The starting design is a nanobody that sits against the β-strands of its target, a Rieske domain-containing protein from a Planctomycetota bacterium, using both its CDR loops and its framework.

Target sequence: MAQEVLRVRLADHPQLARPGGAVALKGPGVVLVRGKNKGTLRAFSNVCPHKPKKGRVKVYGEDCQLRCPVHDWTWGRKGQPKGKQAKKPLRELRLVERGGEALIELG

Starting nanobody: EVQLQASGGGLVQPGGSLRLSCAASGIIVGSVQMSWYRQAPGKQREVVATIVSSGRITYQDSVEGRFTISRDMAKNTVYLQMNSLKPEDTAVYFCNASFFRGELYEYWGQGTQVTVSS

Computed backbone of the complex, before any changes:
Amino acid sequence: MAQEVLRVRLADHPQLARPGGAVALKGPGVVLVRGKNKGTLRAFSNVCPHKPKKGRVKVYGEDCQLRCPVHDWTWGRKGQPKGKQAKKPLRELRLVERGGEALIELG
Amino acid sequence: EVQLQASGGGLVQPGGSLRLSCAASGIIVGSVQMSWYRQAPGKQREVVATIVSSGRITYQDSVEGRFTISRDMAKNTVYLQMNSLKPEDTAVYFCNASFFRGELYEYWGQGTQVTVSS
């Protein structure tokens, strides 16, 4: 089955150049996250696993907290659940970082 | 072996039109994502238009309304119709095929020059 490849030019999102930075791309439904230690770039679906019809993960504050505002579930830089409420990880998407772009499998 | 052959560039006056073609072999254009990129002198290569296998299309903001990506399944070819051309559209244009099949595969055609000048 053919998949869609989302192409994100990293220069358009300078917050992703810093450790721990993140951006939510509402249109394609993706959250991009730069790791704090090794700087690994990861992509996740912005669909909240608790309430997938309505919940969407957003990025909040200077520390780029990943949170769904419906029931305030939060996640870490690897998509792992954080805090007392979150019980399911974010859905990670395949990503290849190449030539100043992030190429992300949607679908 | 996948091959992409881009053609149709040329010199045109502002306000003019060109149609670029990307003939593919080794893949079926309807089964993978196809994109047009461009690279102006001294600038980074940028995506212009994309058509995914399902037929959904996206455009760079600066070309939306002026450019149209399309595909012809019988000819296994992707097109970029460029209308209302501006000097800022001057660039080498490249076609690209991309898909994940366990890993990312992508293929590039050779560039075709588009020059918009009086």

Numbering runs sequentially along each chain, with no antibody scheme applied. In CDR3, the binder's F100 and L104 cover a largely hydrophobic patch that includes target V5, V96 and L103, while E106 forms salt bridges with target R7 and R98. The binder's Y37, N96 and S98 also hydrogen-bond to that R7. Elsewhere, binder Q33 hydrogen-bonds to the backbone of target V5, R56 pairs with target E4, and E46 pairs with target R9.

All structures and effects described here come from comparing computed models, and none has been measured.

## Step 1: position 53

Replacing S with A at position 53, in CDR2, leaves computed binding about the same. The serine only grazes target A2, and the alanine only grazes target M1. With so little contact at the tip of the target chain, the hydroxyl seems dispensable. The starting design remains the current lead.

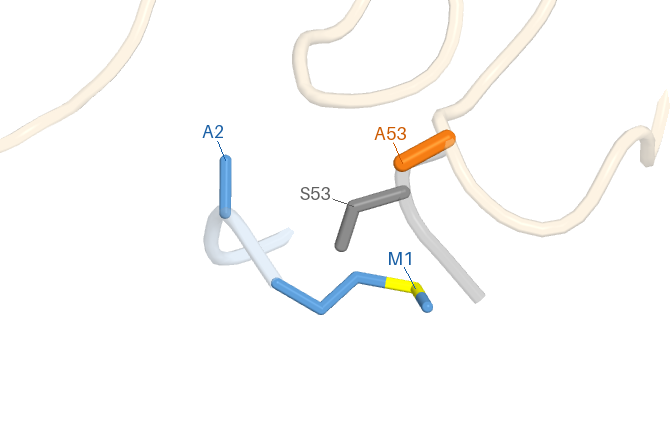
S to A at position 53 near target M1 and A2, with the old side chain gray, the new one orange and target residues blue. Throughout, dashed lines are the polar contacts of just the one model drawn; the text counts only contacts that most of the models share.

## Step 2: position 98

S to L at position 98, in CDR3, is expected to help a great deal. The serine touches target V5 and hydrogen-bonds to target R7. Leucine keeps the V5 contact but gives up the hydrogen bond, and binder F100 loses touch with target I104. The contacts alone do not explain the gain, but leucine probably fills the greasy space beside V5 better than a small polar residue can. This becomes the current lead.

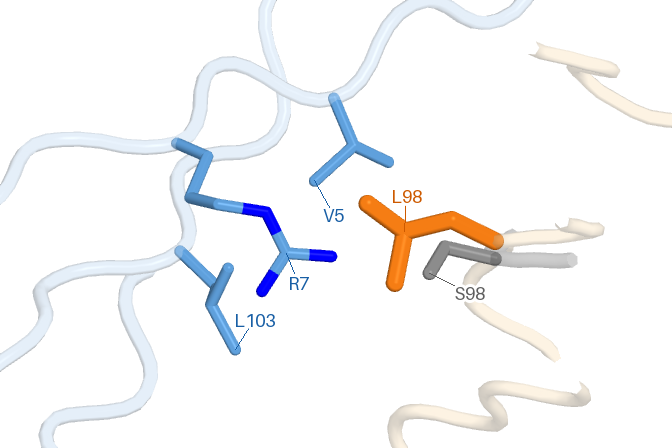
S to L at position 98, with target V5, R7 and L103.

## Step 3: position 31

With S to T at position 31, in CDR1, computed binding holds level. Neither residue makes lasting contact with the target, so the extra methyl group apparently has nothing to work against. The replacement is not kept.

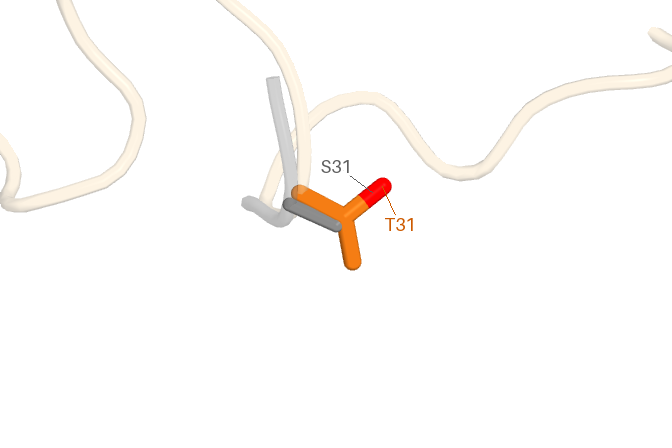
S to T at position 31, with no target residue near enough to draw.

## Step 4: position 99

F to Y at position 99, in CDR3, is expected to make little difference. Phenylalanine brushes target Q3 and V5, and tyrosine brushes only V5. The ring seems peripheral, and the added hydroxyl finds no partner on the target. The current lead stands.

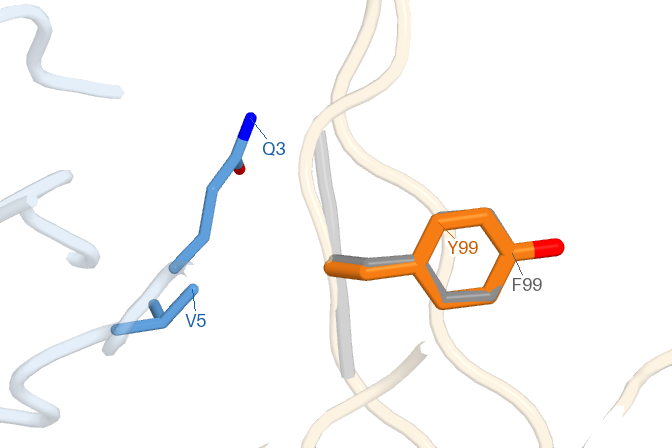
F to Y at position 99, beside target Q3 and V5.

## Step 5: position 53

S to V at position 53 leaves computed binding essentially unchanged. In the current lead, the serine hydrogen-bonds to the backbone of target M1 and Q3, whereas valine just skims those residues. Bonds to a chain end, which is likely mobile and exposed to water, may be worth little, in keeping with the alanine result. Serine stays.

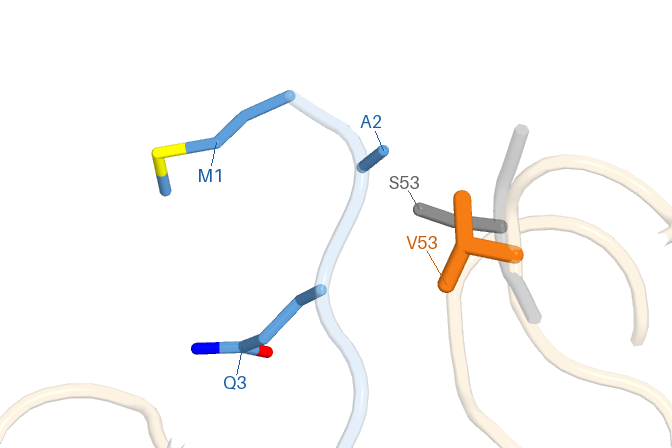
S to V at position 53, with target M1, A2 and Q3.

## Step 6: positions 30 and 103

G to S at position 30, together with E to G at position 103, has no clear effect on computed binding. Position 30, in CDR1, stays clear of the target with either residue. In CDR3, the glutamate has no stable partner and the glycine comes only lightly against target R94. The neighboring binder G102 loses its backbone hydrogen bond to R94, with no evident net cost. Neither replacement is carried forward.

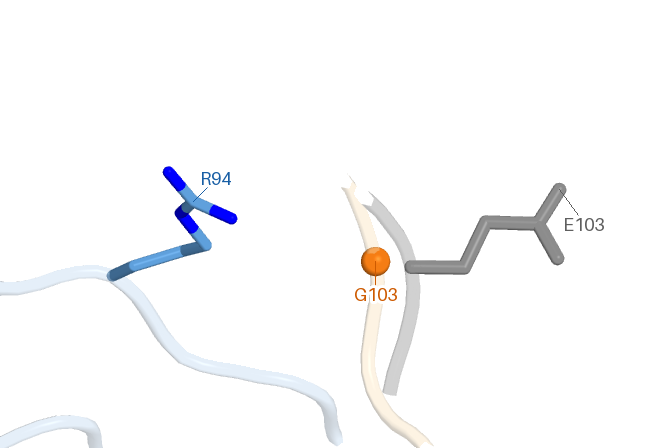
E to G at position 103, near target R94.

## Step 7: position 98

L to F at position 98 is expected to hurt badly. Leucine rests against target V5, but with phenylalanine the model cannot place the nanobody reliably, so there are no new contacts to interpret. Both residues are hydrophobic, which suggests that the rigid ring is too large or the wrong shape for the space. Leucine is retained.

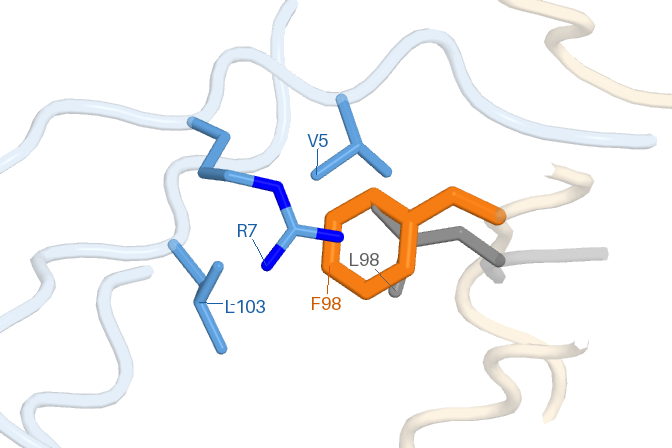
L to F at position 98, with target V5, R7 and L103.

## Step 8: positions 52 and 98

When V to A at position 52 is combined with L to F at position 98, computed binding drops steeply. In the current lead, the CDR2 valine leans on target E4 and the leucine on target V5, but the variant has no dependable binding mode. Phenylalanine does this by itself, so all we learn about the alanine is that it offers no rescue. Both are set aside.

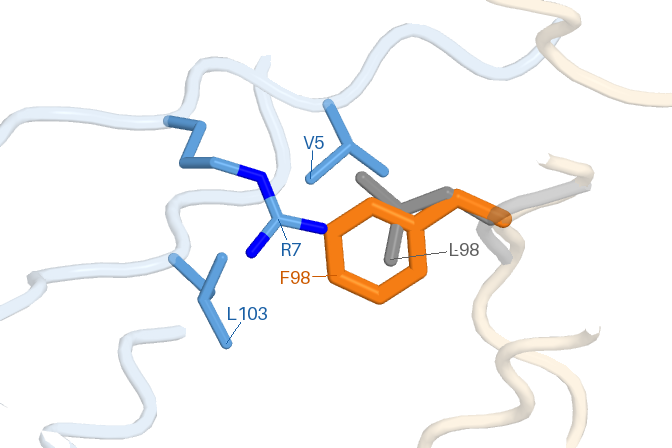
L to F at position 98 in the double variant, with target V5, R7 and L103.

## Step 9: positions 33 and 52

Q to L at position 33 and V to S at position 52 are together expected to hurt. In CDR1, leucine contacts target V5 and R7 but cannot make glutamine's hydrogen bond to the V5 backbone. Serine keeps valine's contact with target E4 and adds a hydrogen bond.

The nanobody also shifts. Binder S54 gains a hydrogen bond to target E4 and D61 a salt bridge to target R9, while Q44 and S53 lose hydrogen bonds to target R9 and Q3, respectively. Binder L98 slides from target V5 to target L103. Losing the hold around V5 may outweigh the new bonds, though neither replacement can be singled out. The current lead is unchanged.

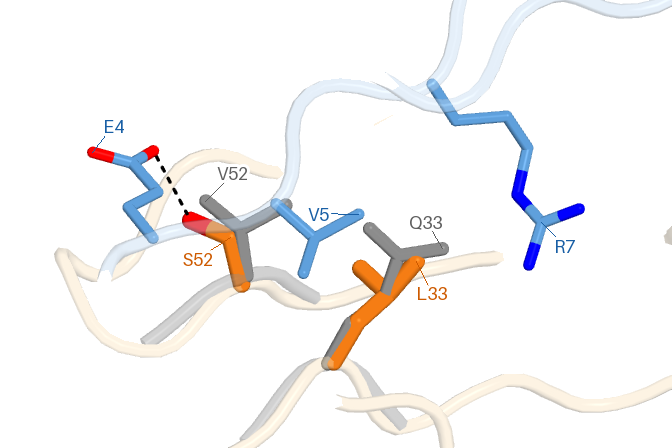
Q to L at position 33 and V to S at position 52, with the old binder laid onto the new pose beside target E4, V5 and R7.

## Step 10: positions 98 and 106

Computed binding goes down sharply with L to P at position 98 and E to Q at position 106, both in CDR3. The original residues contact target V5 and pair with target R7 and R98, respectively, and the variant cannot be positioned with any confidence. Proline could distort the backbone, and glutamine removes a charge facing the arginines, but this step cannot separate the two effects. Neither is kept.

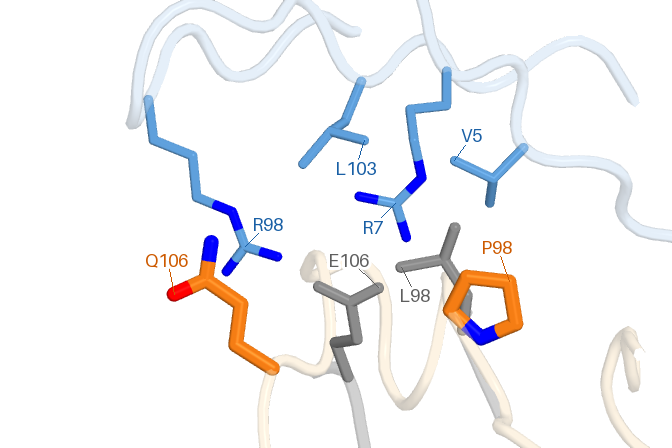
L to P at position 98 and E to Q at position 106, laid onto the earlier pose with target V5, R7, R98 and L103.

## Step 11: positions 31 and 106

Computed binding goes up with S to T at position 31 and E to D at position 106. Position 31 still stays off the target. Aspartate preserves the salt bridges to target R7 and R98, although it lies near the like-charged target E101. Binder N96 now hydrogen-bonds to target R7, W108 settles against that arginine, and the backbone of R45 bonds to target R9.

Since the threonine alone made no difference on the same lead, aspartate is the likely cause. Its shorter side chain may let the surfaces draw closer. Both replacements pass into the current lead.

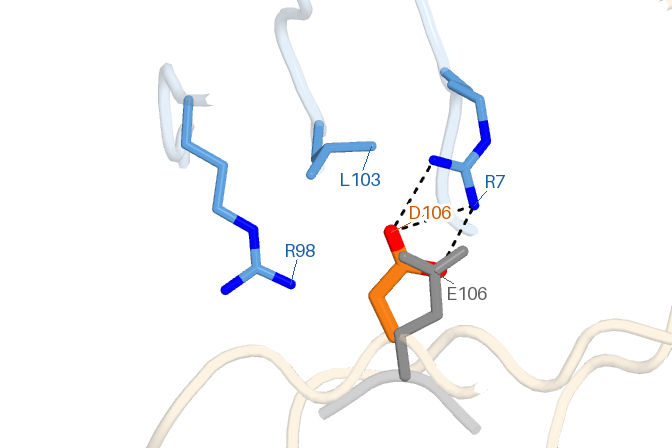
E to D at position 106, with target R7, R98 and L103.

## Step 12: position 98

L to S at position 98, a return to the starting residue, is expected to hurt. Leucine now lies against both target V5 and R7. Serine touches V5 and hydrogen-bonds to R7, and binder F100 regains target I104, but binder N96 loses its own bond to R7. Once again, nonpolar filling appears to be worth more here than a hydrogen bond. Leucine stays.

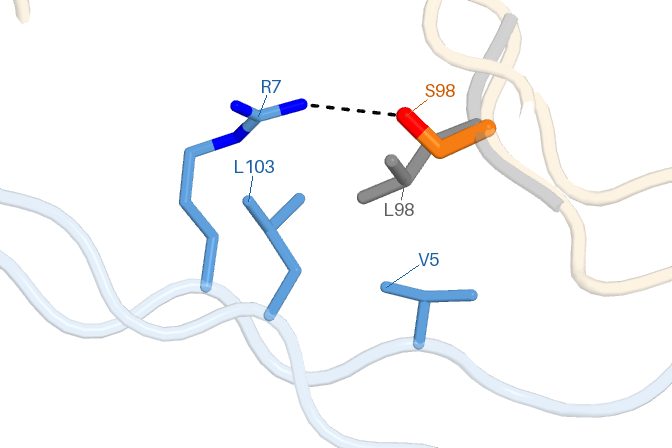
L to S at position 98, with target V5, R7 and L103.

## Step 13: position 98

L to Y at position 98 sends computed binding far down. In place of leucine's fit against target V5 and R7, the model finds no trustworthy arrangement of the complex. Tyrosine thus behaves like phenylalanine, strengthening the inference that this space cannot take an aromatic ring. The current lead holds.

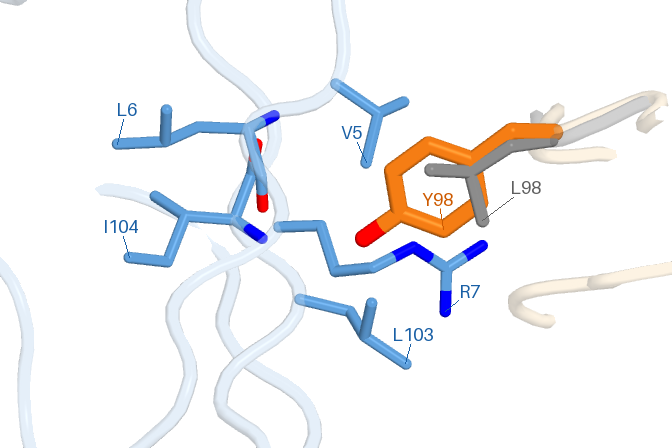
L to Y at position 98, laid onto the earlier pose with target V5, L6, R7, L103 and I104.

## Step 14: position 100

F to V at position 100, in CDR3, is expected to hurt severely. The phenylalanine spreads across target V5, R94, V96, L103 and E105. Valine keeps the backbone hydrogen bond to target Q3, but its side chain reaches only E105, and binder L104 also loses target V96. Valine is presumably too small to cover the patch, and it is not adopted.

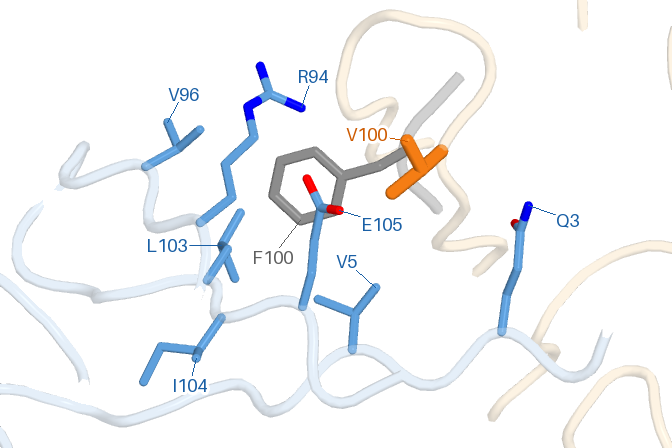
F to V at position 100, with target V5, R94, V96, L103 and E105 among the residues drawn.

## Step 15: position 106

After D to Q at position 106, computed binding falls a long way. The salt bridges to target R7 and R98 give way to a hydrogen bond with R7. Binder N96 also lets go of R7, and Q44 of target R9. Although the possible repulsion from target E101 disappears, a neutral amide seems a poor substitute for either acid between the arginines. Aspartate remains.

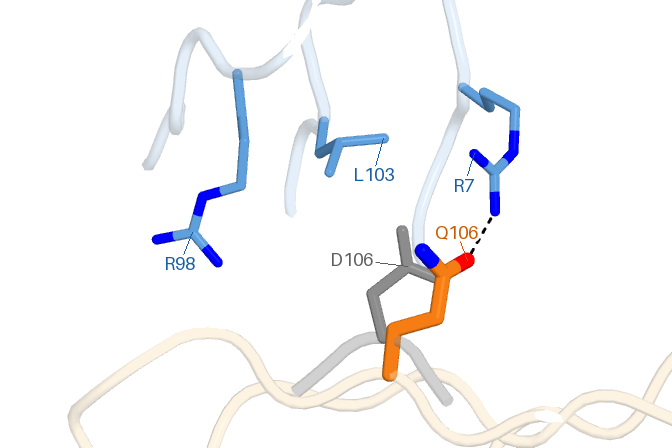
D to Q at position 106, with target R7, R98 and L103.

## Step 16: position 96

N to R at position 96, at the base of CDR3, lowers computed binding. Asparagine hydrogen-bonds to target R7, whereas arginine pairs with target E101 and brings a positive charge close to R7. Binder S35 and T50 pick up hydrogen bonds to R7, but D106 loses its salt bridge there, and the contacts of Q44 and R45 with target R9 diminish. The new ion pair probably fails to repay the disturbance around R7. Asparagine is kept.

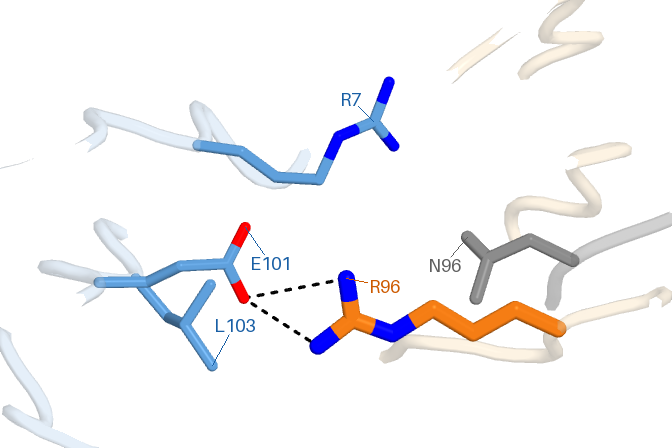
N to R at position 96, with target R7, E101 and L103.

## Step 17: position 100

F to L at position 100 is expected to hurt. Leucine retains the backbone hydrogen bond to target Q3 and the contact with target R94, but loses target V5, V96, L103 and E105. Elsewhere, binder L104 meets target R98, and binder R45 pairs with target E101 while approaching the like-charged R7. The penalty is milder than with valine, suggesting that size helps and that the broad ring covers this surface best. Phenylalanine stays.

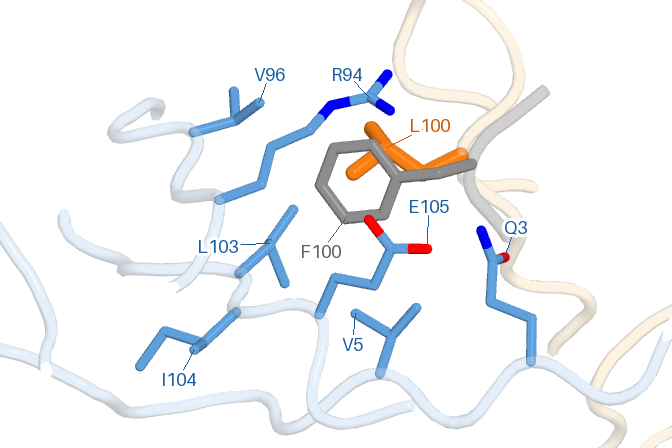
F to L at position 100, with target V5, R94, V96, L103 and E105 among the residues drawn.

## The resulting design

The best design is the one from step 11, carrying S to T at position 31, S to L at position 98 and E to D at position 106. Its interface is confidently modelled, and its predicted binding is far better than that of the start.

Final nanobody: EVQLQASGGGLVQPGGSLRLSCAASGIIVGTVQMSWYRQAPGKQREVVATIVSSGRITYQDSVEGRFTISRDMAKNTVYLQMNSLKPEDTAVYFCNALFFRGELYDYWGQGTQVTVSS

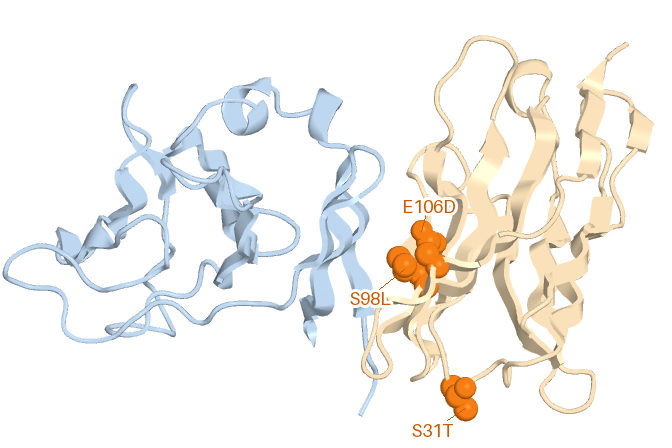
The whole final complex, with the target pale blue, the binder pale orange and the side chains that differ from the start as orange spheres.

## What this target wants

The predictions favor a binder whose CDR3 covers the target's hydrophobic patch and complements the arginines beside it. Position 98 does best with leucine, a medium-sized aliphatic side chain against target V5 and R7. Position 100 does best with phenylalanine, reaching target V5, V96 and L103 alongside binder L104. Position 106 wants a negative charge for target R7 and R98, with aspartate apparently preferable to glutamate.

Around this core, the models favor neutral N96 bonding to target R7, and keeping Q33 and V52, though those two are never varied singly. The replacements tried at positions 30, 31, 53, 99 and 103 matter little. The predictions argue against aromatic rings or serine at 98, smaller aliphatic residues at 100, arginine at 96 and loss of the charge at 106.